# An antibody meets a strand and a helix

How do you grip a surface where greasy side chains sit among charged ones? Our site on S-adenosylmethionine decarboxylase proenzyme spans a helix and a nearby strand. Burying its hydrophobic groups also risks stripping water from polar neighbours, which then need new partners.

The target: MKSLGRHIIAEFYDCNKEILDNVEAIEKSMKEAAYETGATLVNSSFHRFLPYGVSGVVVISESHLTIHTWPEYGYAAVDLFTCGDDVDPWKAFSYLKKILKSQRVHVVEHLRGKYDEIGIPENSPHKMEV

The starting antibody Fv: VH: QVQLQESGPGLVKPSETLSLTCTVSGFSLKNPKIHWVRQAPGKGLEWLGVILIEDLELYNTPFTSRLTISVDTSKNQFSLKLSSVTAADTAVYYCAREKDLAFGHWGQGTLVTVSS VL: EIVLTQSPDFQSVTPKEKVTITCRASQSVIDELHWYQQKPDQSPKLLIKHASELESGIPSRFSGSGSGTDFTLTINSLEAEDAATYYCQQGYAVSRTFGQGTKLEIK

Here is the predicted structure of the unmutated complex.
Amino acid sequence: MKSLGRHIIAEFYDCNKEILDNVEAIEKSMKEAAYETGATLVNSSFHRFLPYGVSGVVVISESHLTIHTWPEYGYAAVDLFTCGDDVDPWKAFSYLKKILKSQRVHVVEHLRGKYDEIGIPENSPHKMEV
Amino acid sequence: QVQLQESGPGLVKPSETLSLTCTVSGFSLKNPKIHWVRQAPGKGLEWLGVILIEDLELYNTPFTSRLTISVDTSKNQFSLKLSSVTAADTAVYYCAREKDLAFGHWGQGTLVTVSS
Amino acid sequence: EIVLTQSPDFQSVTPKEKVTITCRASQSVIDELHWYQQKPDQSPKLLIKHASELESGIPSRFSGSGSGTDFTLTINSLEAEDAATYYCQQGYAVSRTFGQGTKLEIK
């Protein structure tokens, strides 16, 4: 099946709780994760919640990367949507696993914008078989 | 043409480590998604794990303490190691390539028997 | 863990009959449900992906339907070569799971 993009949704368990509550560290890490994919950063926005937690988004030219943290449970919810074959989303998740010191990750991958559902011919240059 | 071929020892003694390789060709190793699946004699398919990129591996929960999956891109090889084996680990072991979330290409499988 | 339960476990069937195999998921997998055929001493072979998309080279007598938690594989006019074991697989989570299998025999 051909599609416009891939949406990867990841659960990061057993993370370092202090890192998860640090908005500056989370912002830096998310921007670096976006850079690791080979994508171009467009913009970002991050917010610290009381009593705990950080939520943020990095907009990249190929789509976006988002995070929301629950420091009280050592848990972070991360998702990445990308439509470029030149973008390697797994580099972002590998980087974040390392920085957040997560011991266990659960991942879902979903194809978005399926060609037959939106009326794109299968021989589109967006995706080619080798 | 996409090709996958498993290789391994055939016979492994209890308590030792089972080591397998999957040699691949015919597709890009830039974003390889190679899964390992096994099948005990007369039983169903059991997913073991996948390596998404170096340092990001996902394993079936019962195997997290015993299973290691790795890749050597210079040799086009994926490896599986399963430690502390018992007779329950006797199975045919497959590697399979994921494309568009489905396993379209499978190796022929290699039987590993755990016996004294 | 997403558990897949197939029905029936076993079915003895007559050629040219219609065969229906079901797969129920313990939680929604949207449309990420795939079907495989495995003949004795062979590797599994992909038949249907994404619930209803027929894989290239697979005969049109095979079809798939369903979404969410309930899925069906249909063989509209069974042929003798379709004697095999059939497995569903969820592809929603990266950590895959398979159904327990449905064995079809020809009478």

Numbering is sequential along each chain. Antibody residues carry VH or VL, and all others belong to the target. Every structure and outcome here is a computer prediction, with nothing measured at the bench.

## The VL loops and the strand

We begin with VL Ile30→Tyr + VL Glu32→Tyr + VL Tyr92→Leu. With these mutations, the target is predicted to find the antibody a tighter partner. VL Tyr32 trades a salt bridge with Lys114 for packing against His110 and Leu111, hydrogen bonding to the histidine and the leucine's backbone. That plausibly drives the gain, since the other two positions keep their partners. This becomes our working design.

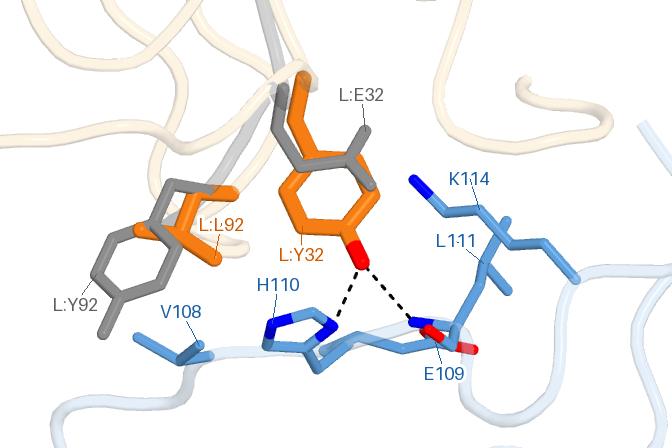
VL Tyr92→Leu and VL Glu32→Tyr beside Val108 to Leu111, with old side chains gray, new ones orange and target residues blue. Each close-up shows one of several predicted models, with close polar atoms joined by dashes; the description keeps to bonds found in a majority of the models.

Between the working design and VL Tyr30→Arg + VL Tyr32→Val + VL Val94→Ala, the better predicted binder is the working design, by far. VL Arg30 hydrogen bonds to His110, but VL Val32 makes no lasting contact, and VH Leu101 loses Leu111. Valine seems too short to replace the ring.

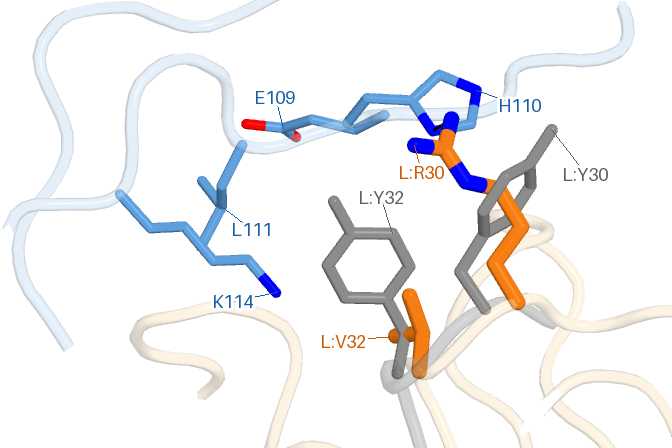
VL Tyr32→Val and VL Tyr30→Arg near His110 and Leu111.

VL Tyr30→Thr + VL His50→Met + VL Leu92→Trp performs worse than the working design in the prediction. VL Thr30 lets go of His110, and VL Met50 of Met1. VL Trp92 reaches His110 but loses the backbone hydrogen bond to Glu109, perhaps because its bulk shifts the loop.

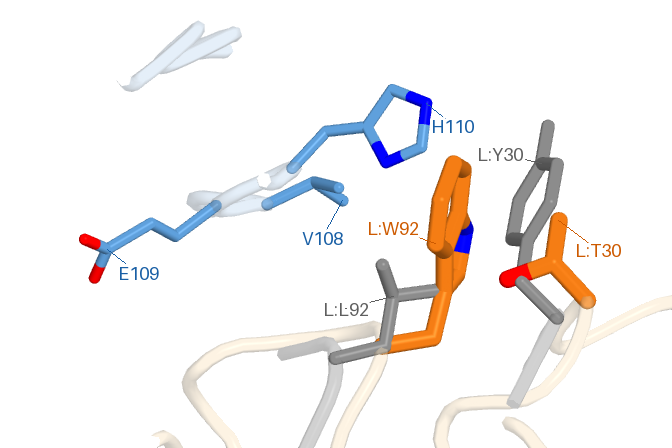
VL Leu92→Trp and VL Tyr30→Thr beside Val108, Glu109 and His110.

Introduce VH Asn31→Tyr + VL Tyr30→Trp + VL Gly91→Asn, and the target is expected to find a much looser partner. The new rings rest on Asp88 and His110, but VL Leu92 loses its backbone bond to Glu109. Replacing the flexible glycine next door may strain that loop.

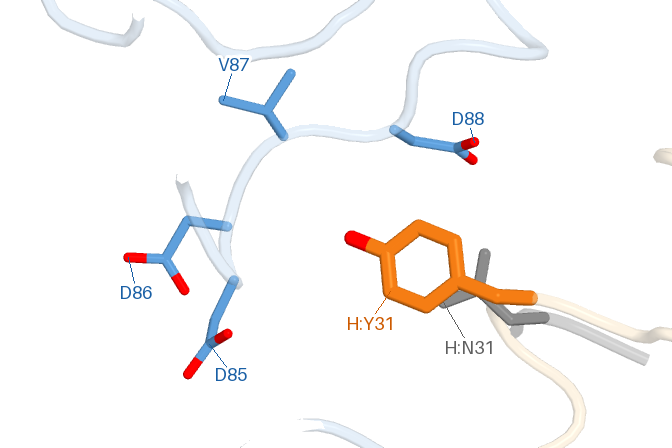
VH Asn31→Tyr near the target stretch from Asp85 to Asp88.

## The charged residues and their neighbours

Of the working design and VH Leu101→Tyr + VL His50→Trp + VL Glu53→Leu, neither is predicted to bind better. VH Tyr101 adds a hydrogen bond to Glu109 and VL Trp50 reaches Leu111, while VL Tyr32 loses its bond to His110. These changes may cancel, and the working design stays.

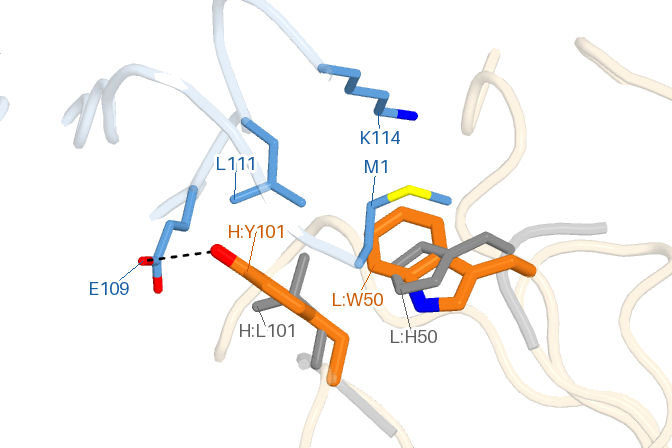
VH Leu101→Tyr and VL His50→Trp with Met1, Glu109 and Leu111.

In the next step, VH Leu52→Tyr + VH Asp100→Ser + VL Asp31→Leu is computed to perform far worse. VH Tyr52 still lies against Trp90, and VH position 100 remains marginal. The clearest loss is the salt bridge from VL Asp31 to Lys114, which suggests that this lysine needs an acidic partner.

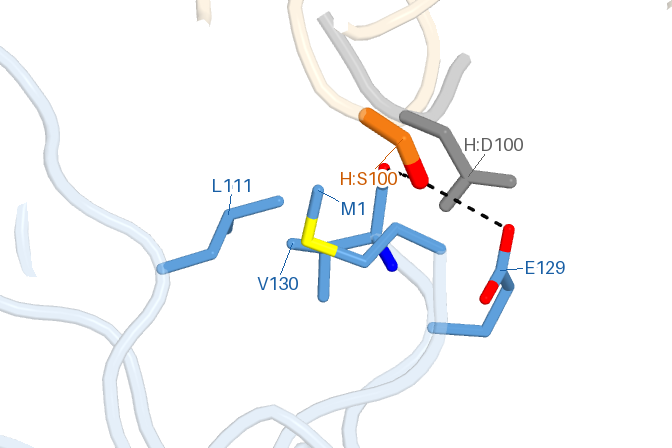
VH Asp100→Ser among Met1, Leu111, Glu129 and Val130.

With VH Lys33→Tyr + VH Leu56→Asn + VL His50→Val, the modelled antibody becomes a looser partner. VH Tyr33 gives up a salt bridge to Glu109, but replaces a like-charge encounter with Arg6 by a hydrogen bond and leans on Trp90. Meanwhile VH Asn56 loses Trp90 and VH Leu58 loses Val107, so reduced hydrophobic contact may be the cost.

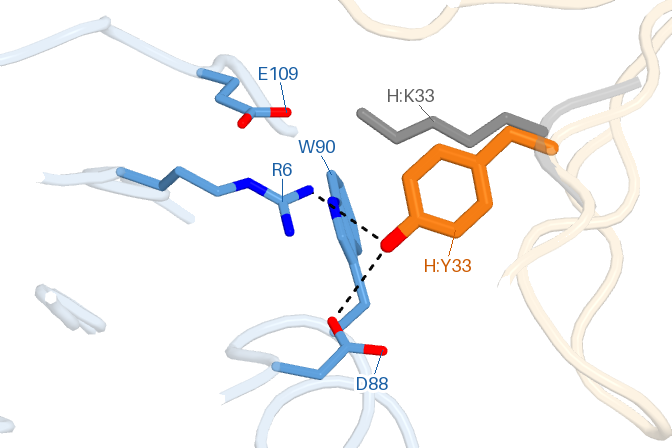
VH Lys33→Tyr with Arg6, Trp90 and Glu109.

Between the working design and VH Lys33→Tyr + VH Glu98→Gln + VH Lys99→Asp, the better predicted binder is the variant. VH Tyr33 again engages Arg6 and Trp90, now with VH Leu56 retained. VH Gln98 removes a negative charge near Glu109, VH Asp99 has no stable contact, and VH Asn31 gains a hydrogen bond to Asp88. Relieving both repulsions probably helps, though no mutation is tested alone. All three enter the working design.

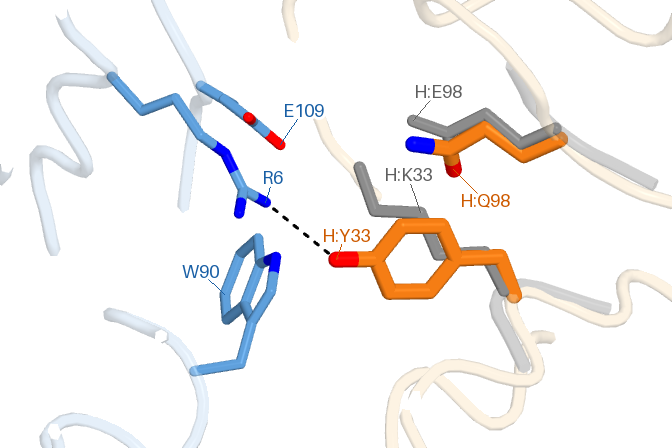
VH Lys33→Tyr and VH Glu98→Gln with Arg6, Trp90 and Glu109.

## Around His110

VH Asp55→Ile + VL Tyr32→Phe + VL Val94→Ile performs far worse in the prediction than our new working design. No reliable bound arrangement emerges, so contacts cannot tell us why. Phenylalanine lacks the hydroxyl that VL Tyr32 can offer His110 and Leu111, but blaming it remains a guess.

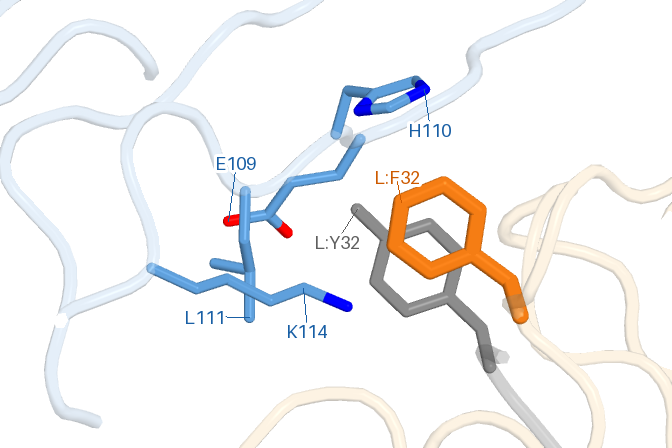
VL Tyr32→Phe with His110, Leu111 and Lys114.

Put in VH Gln98→His + VL Tyr30→Asn + VL His50→Gln, and we get a looser predicted partner. VH His98 makes no steady contact, while VL Gln50 keeps Met1. VL Asn30 only grazes His110, and VL Tyr32 stops packing against Leu111, hinting that the two tyrosines support each other.

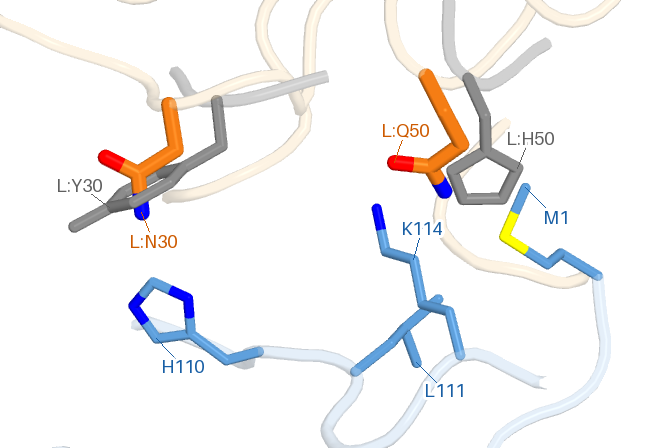
VL His50→Gln and VL Tyr30→Asn near Met1 and His110.

Set against VH Ile53→His + VH Leu101→Asp + VL Tyr32→His, the working design is much the better modelled binder. VH His53 adds Ser94, but both other positions abandon Leu111, and hydrogen bonds to Arg6 and Asp88 vanish. Aspartate is probably ill suited to a spot between Leu111 and acidic Glu109.

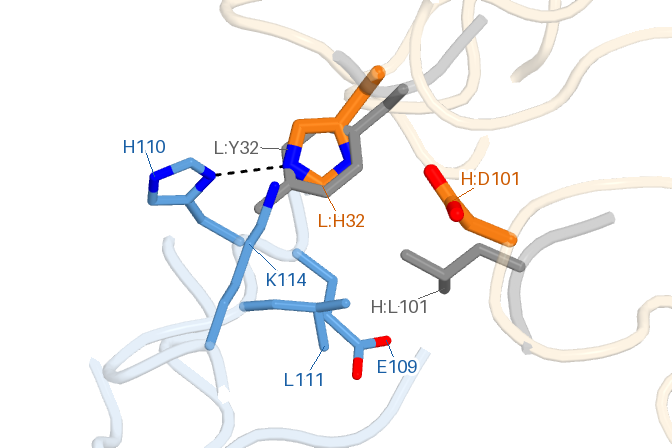
VL Tyr32→His and VH Leu101→Asp beside Glu109, His110 and Leu111.

VH Ile53→His + VL Tyr32→Gln + VL Leu92→Pro is predicted to fare worse than the working design. New hydrogen bonds reach Glu109, Ser94 and Lys97. Yet VL Gln32 lacks the ring's packing, VL Pro92 leaves Val108, and the Asp88 bond goes. The added polar contacts apparently cannot make up the difference.

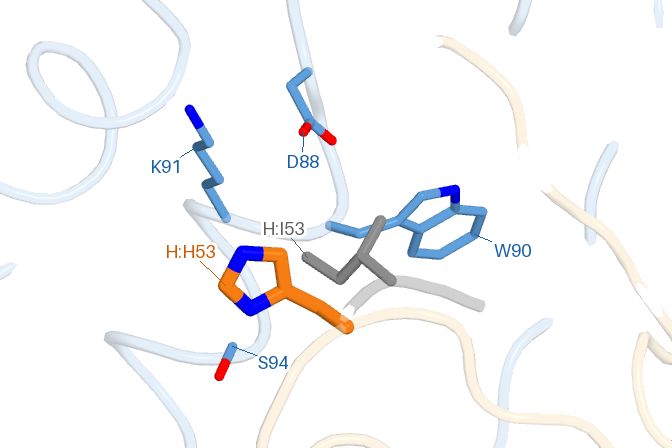
VH Ile53→His with Trp90, Lys91 and Ser94.

## The VH loops and the helix

Add VH Glu54→Pro + VH Phe103→Leu + VH Gly104→Lys, and the target is expected to find an essentially unchanged partner. None of these positions holds the target before or after, which probably explains the indifference. We keep the working design.

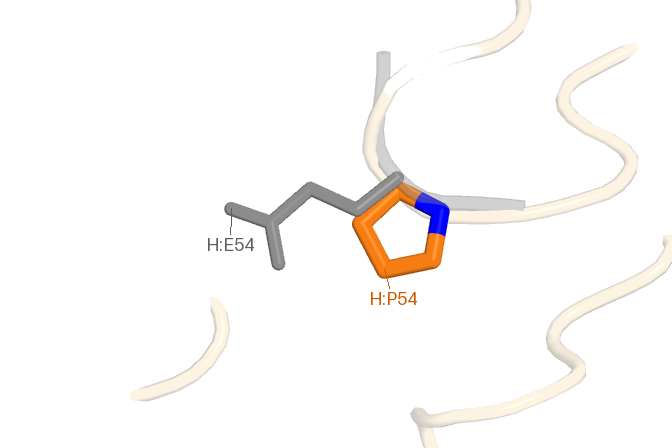
VH Glu54→Pro, with no target residue near enough to draw.

Between the working design and VH Asn31→Leu + VH Ile53→Thr + VL Asp31→Glu, the prediction favors neither. The Asp88 bond and Lys91 packing disappear, while VL Glu31 preserves the Lys114 salt bridge and adds Met1. It looks like an even trade, and we do not carry it forward.

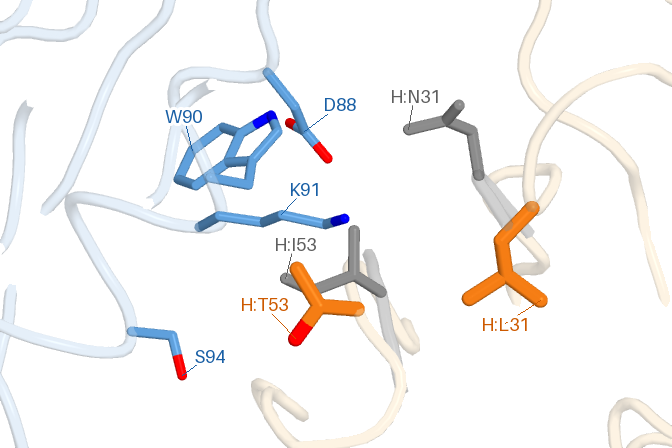
VH Ile53→Thr and VH Asn31→Leu near Asp88, Trp90 and Lys91.

VH Ile53→Glu + VH Asp100→Ile + VL Tyr32→Asn is computed to perform far worse. VH Glu53 pairs with Lys91 but sits near the like charge of Asp88, which loses its bond to VH Asn31. VH Ile100 forfeits a hydrogen bond to the Met1 backbone, and VL Asn32 scarcely reaches His110. Together these likely outweigh the new salt bridge.

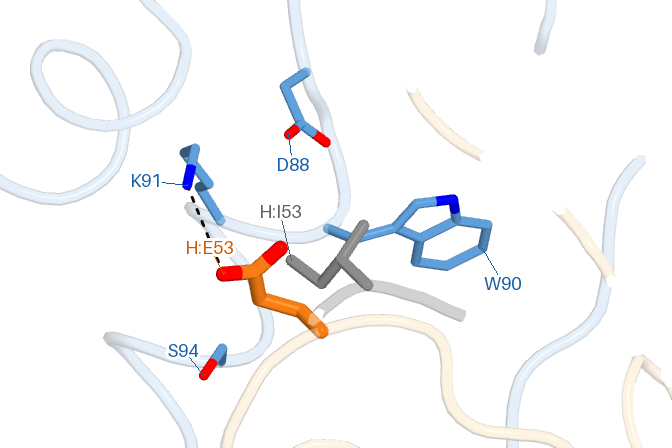
VH Ile53→Glu with Asp88, Trp90 and Lys91.

With VH Leu56→Arg + VL Tyr30→His + VL Ala93→Leu, the target meets a much looser predicted partner. The complex is too uncertain for us to read contacts. VH Leu56 normally nestles against Trp90, Phe93 and Ser94, where arginine could be awkward, but that is conjecture.

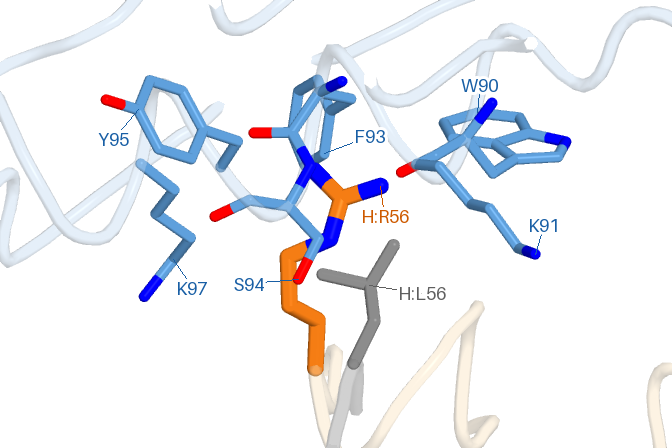
VH Leu56→Arg, overlaid on the working design's pose, near Trp90, Phe93 and Ser94.

Of the working design and VH Leu56→Pro + VH Leu101→Tyr + VL Glu53→Arg, the working design is by far the better predicted binder. VH Pro56 merely brushes the helix, and VH Ile53 loses Trp90 and Lys91. The other two mutated positions keep their partners, so proline reshaping CDR-H2 is the likeliest explanation.

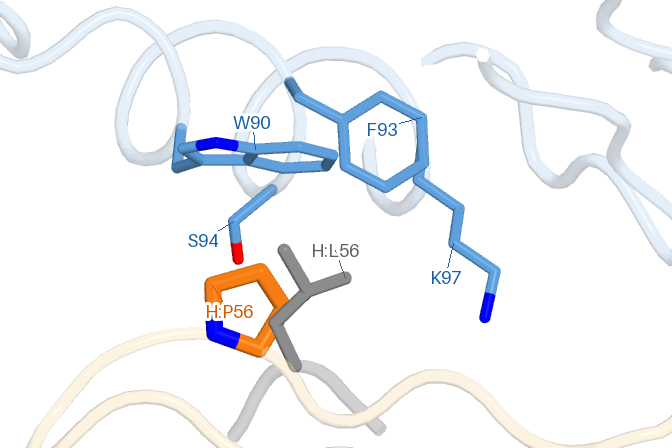
VH Leu56→Pro beside Trp90, Phe93, Ser94 and Lys97.

## The whole interface

The best design overall carries VL Ile30→Tyr + VL Glu32→Tyr + VL Tyr92→Leu + VH Lys33→Tyr + VH Glu98→Gln + VH Lys99→Asp. Its interface is confidently modelled, and it is predicted to bind far better than the start.

Its sequence: VH: QVQLQESGPGLVKPSETLSLTCTVSGFSLKNPYIHWVRQAPGKGLEWLGVILIEDLELYNTPFTSRLTISVDTSKNQFSLKLSSVTAADTAVYYCARQDDLAFGHWGQGTLVTVSS VL: EIVLTQSPDFQSVTPKEKVTITCRASQSVYDYLHWYQQKPDQSPKLLIKHASELESGIPSRFSGSGSGTDFTLTINSLEAEDAATYYCQQGLAVSRTFGQGTKLEIK

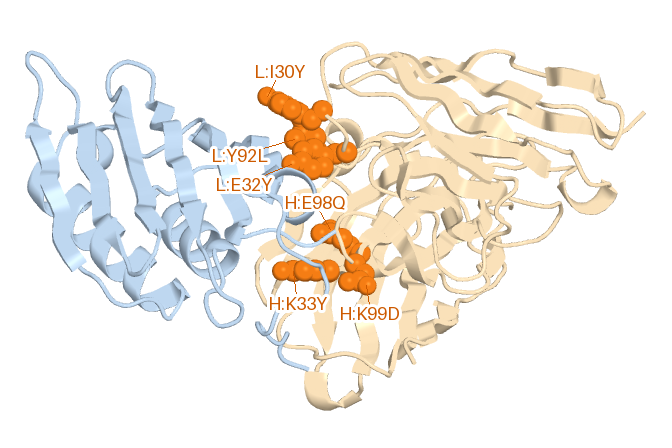
The whole complex, with the target pale blue, the antibody pale orange and side chains that differ from the start as orange spheres.

So what does this target want? Along the strand, the predictions favor tyrosines at VL 30 and VL 32, both against His110, the latter combining packing with hydrogen bonds. Every variant replacing either does worse, though always alongside other mutations. They also favor VL Leu92 and VL Val94 pairing backbones with Glu109 and Val107, an acid at VL 31 for Lys114, and a large hydrophobic side chain at VH 101 against Leu111.

On the helix, they favor VH Leu52, VH Ile53 and VH Leu56 gathered around Trp90. Between helix and strand, they prefer neutral residues, with VH Tyr33 facing Arg6 and VH Gln98 near Glu109.

They argue against shrinking the VL tyrosines, putting polar residues or proline at VH 56, disturbing the backbone pairing, and bringing like charges together. An extra hydrogen bond or salt bridge seldom appears to repay lost packing.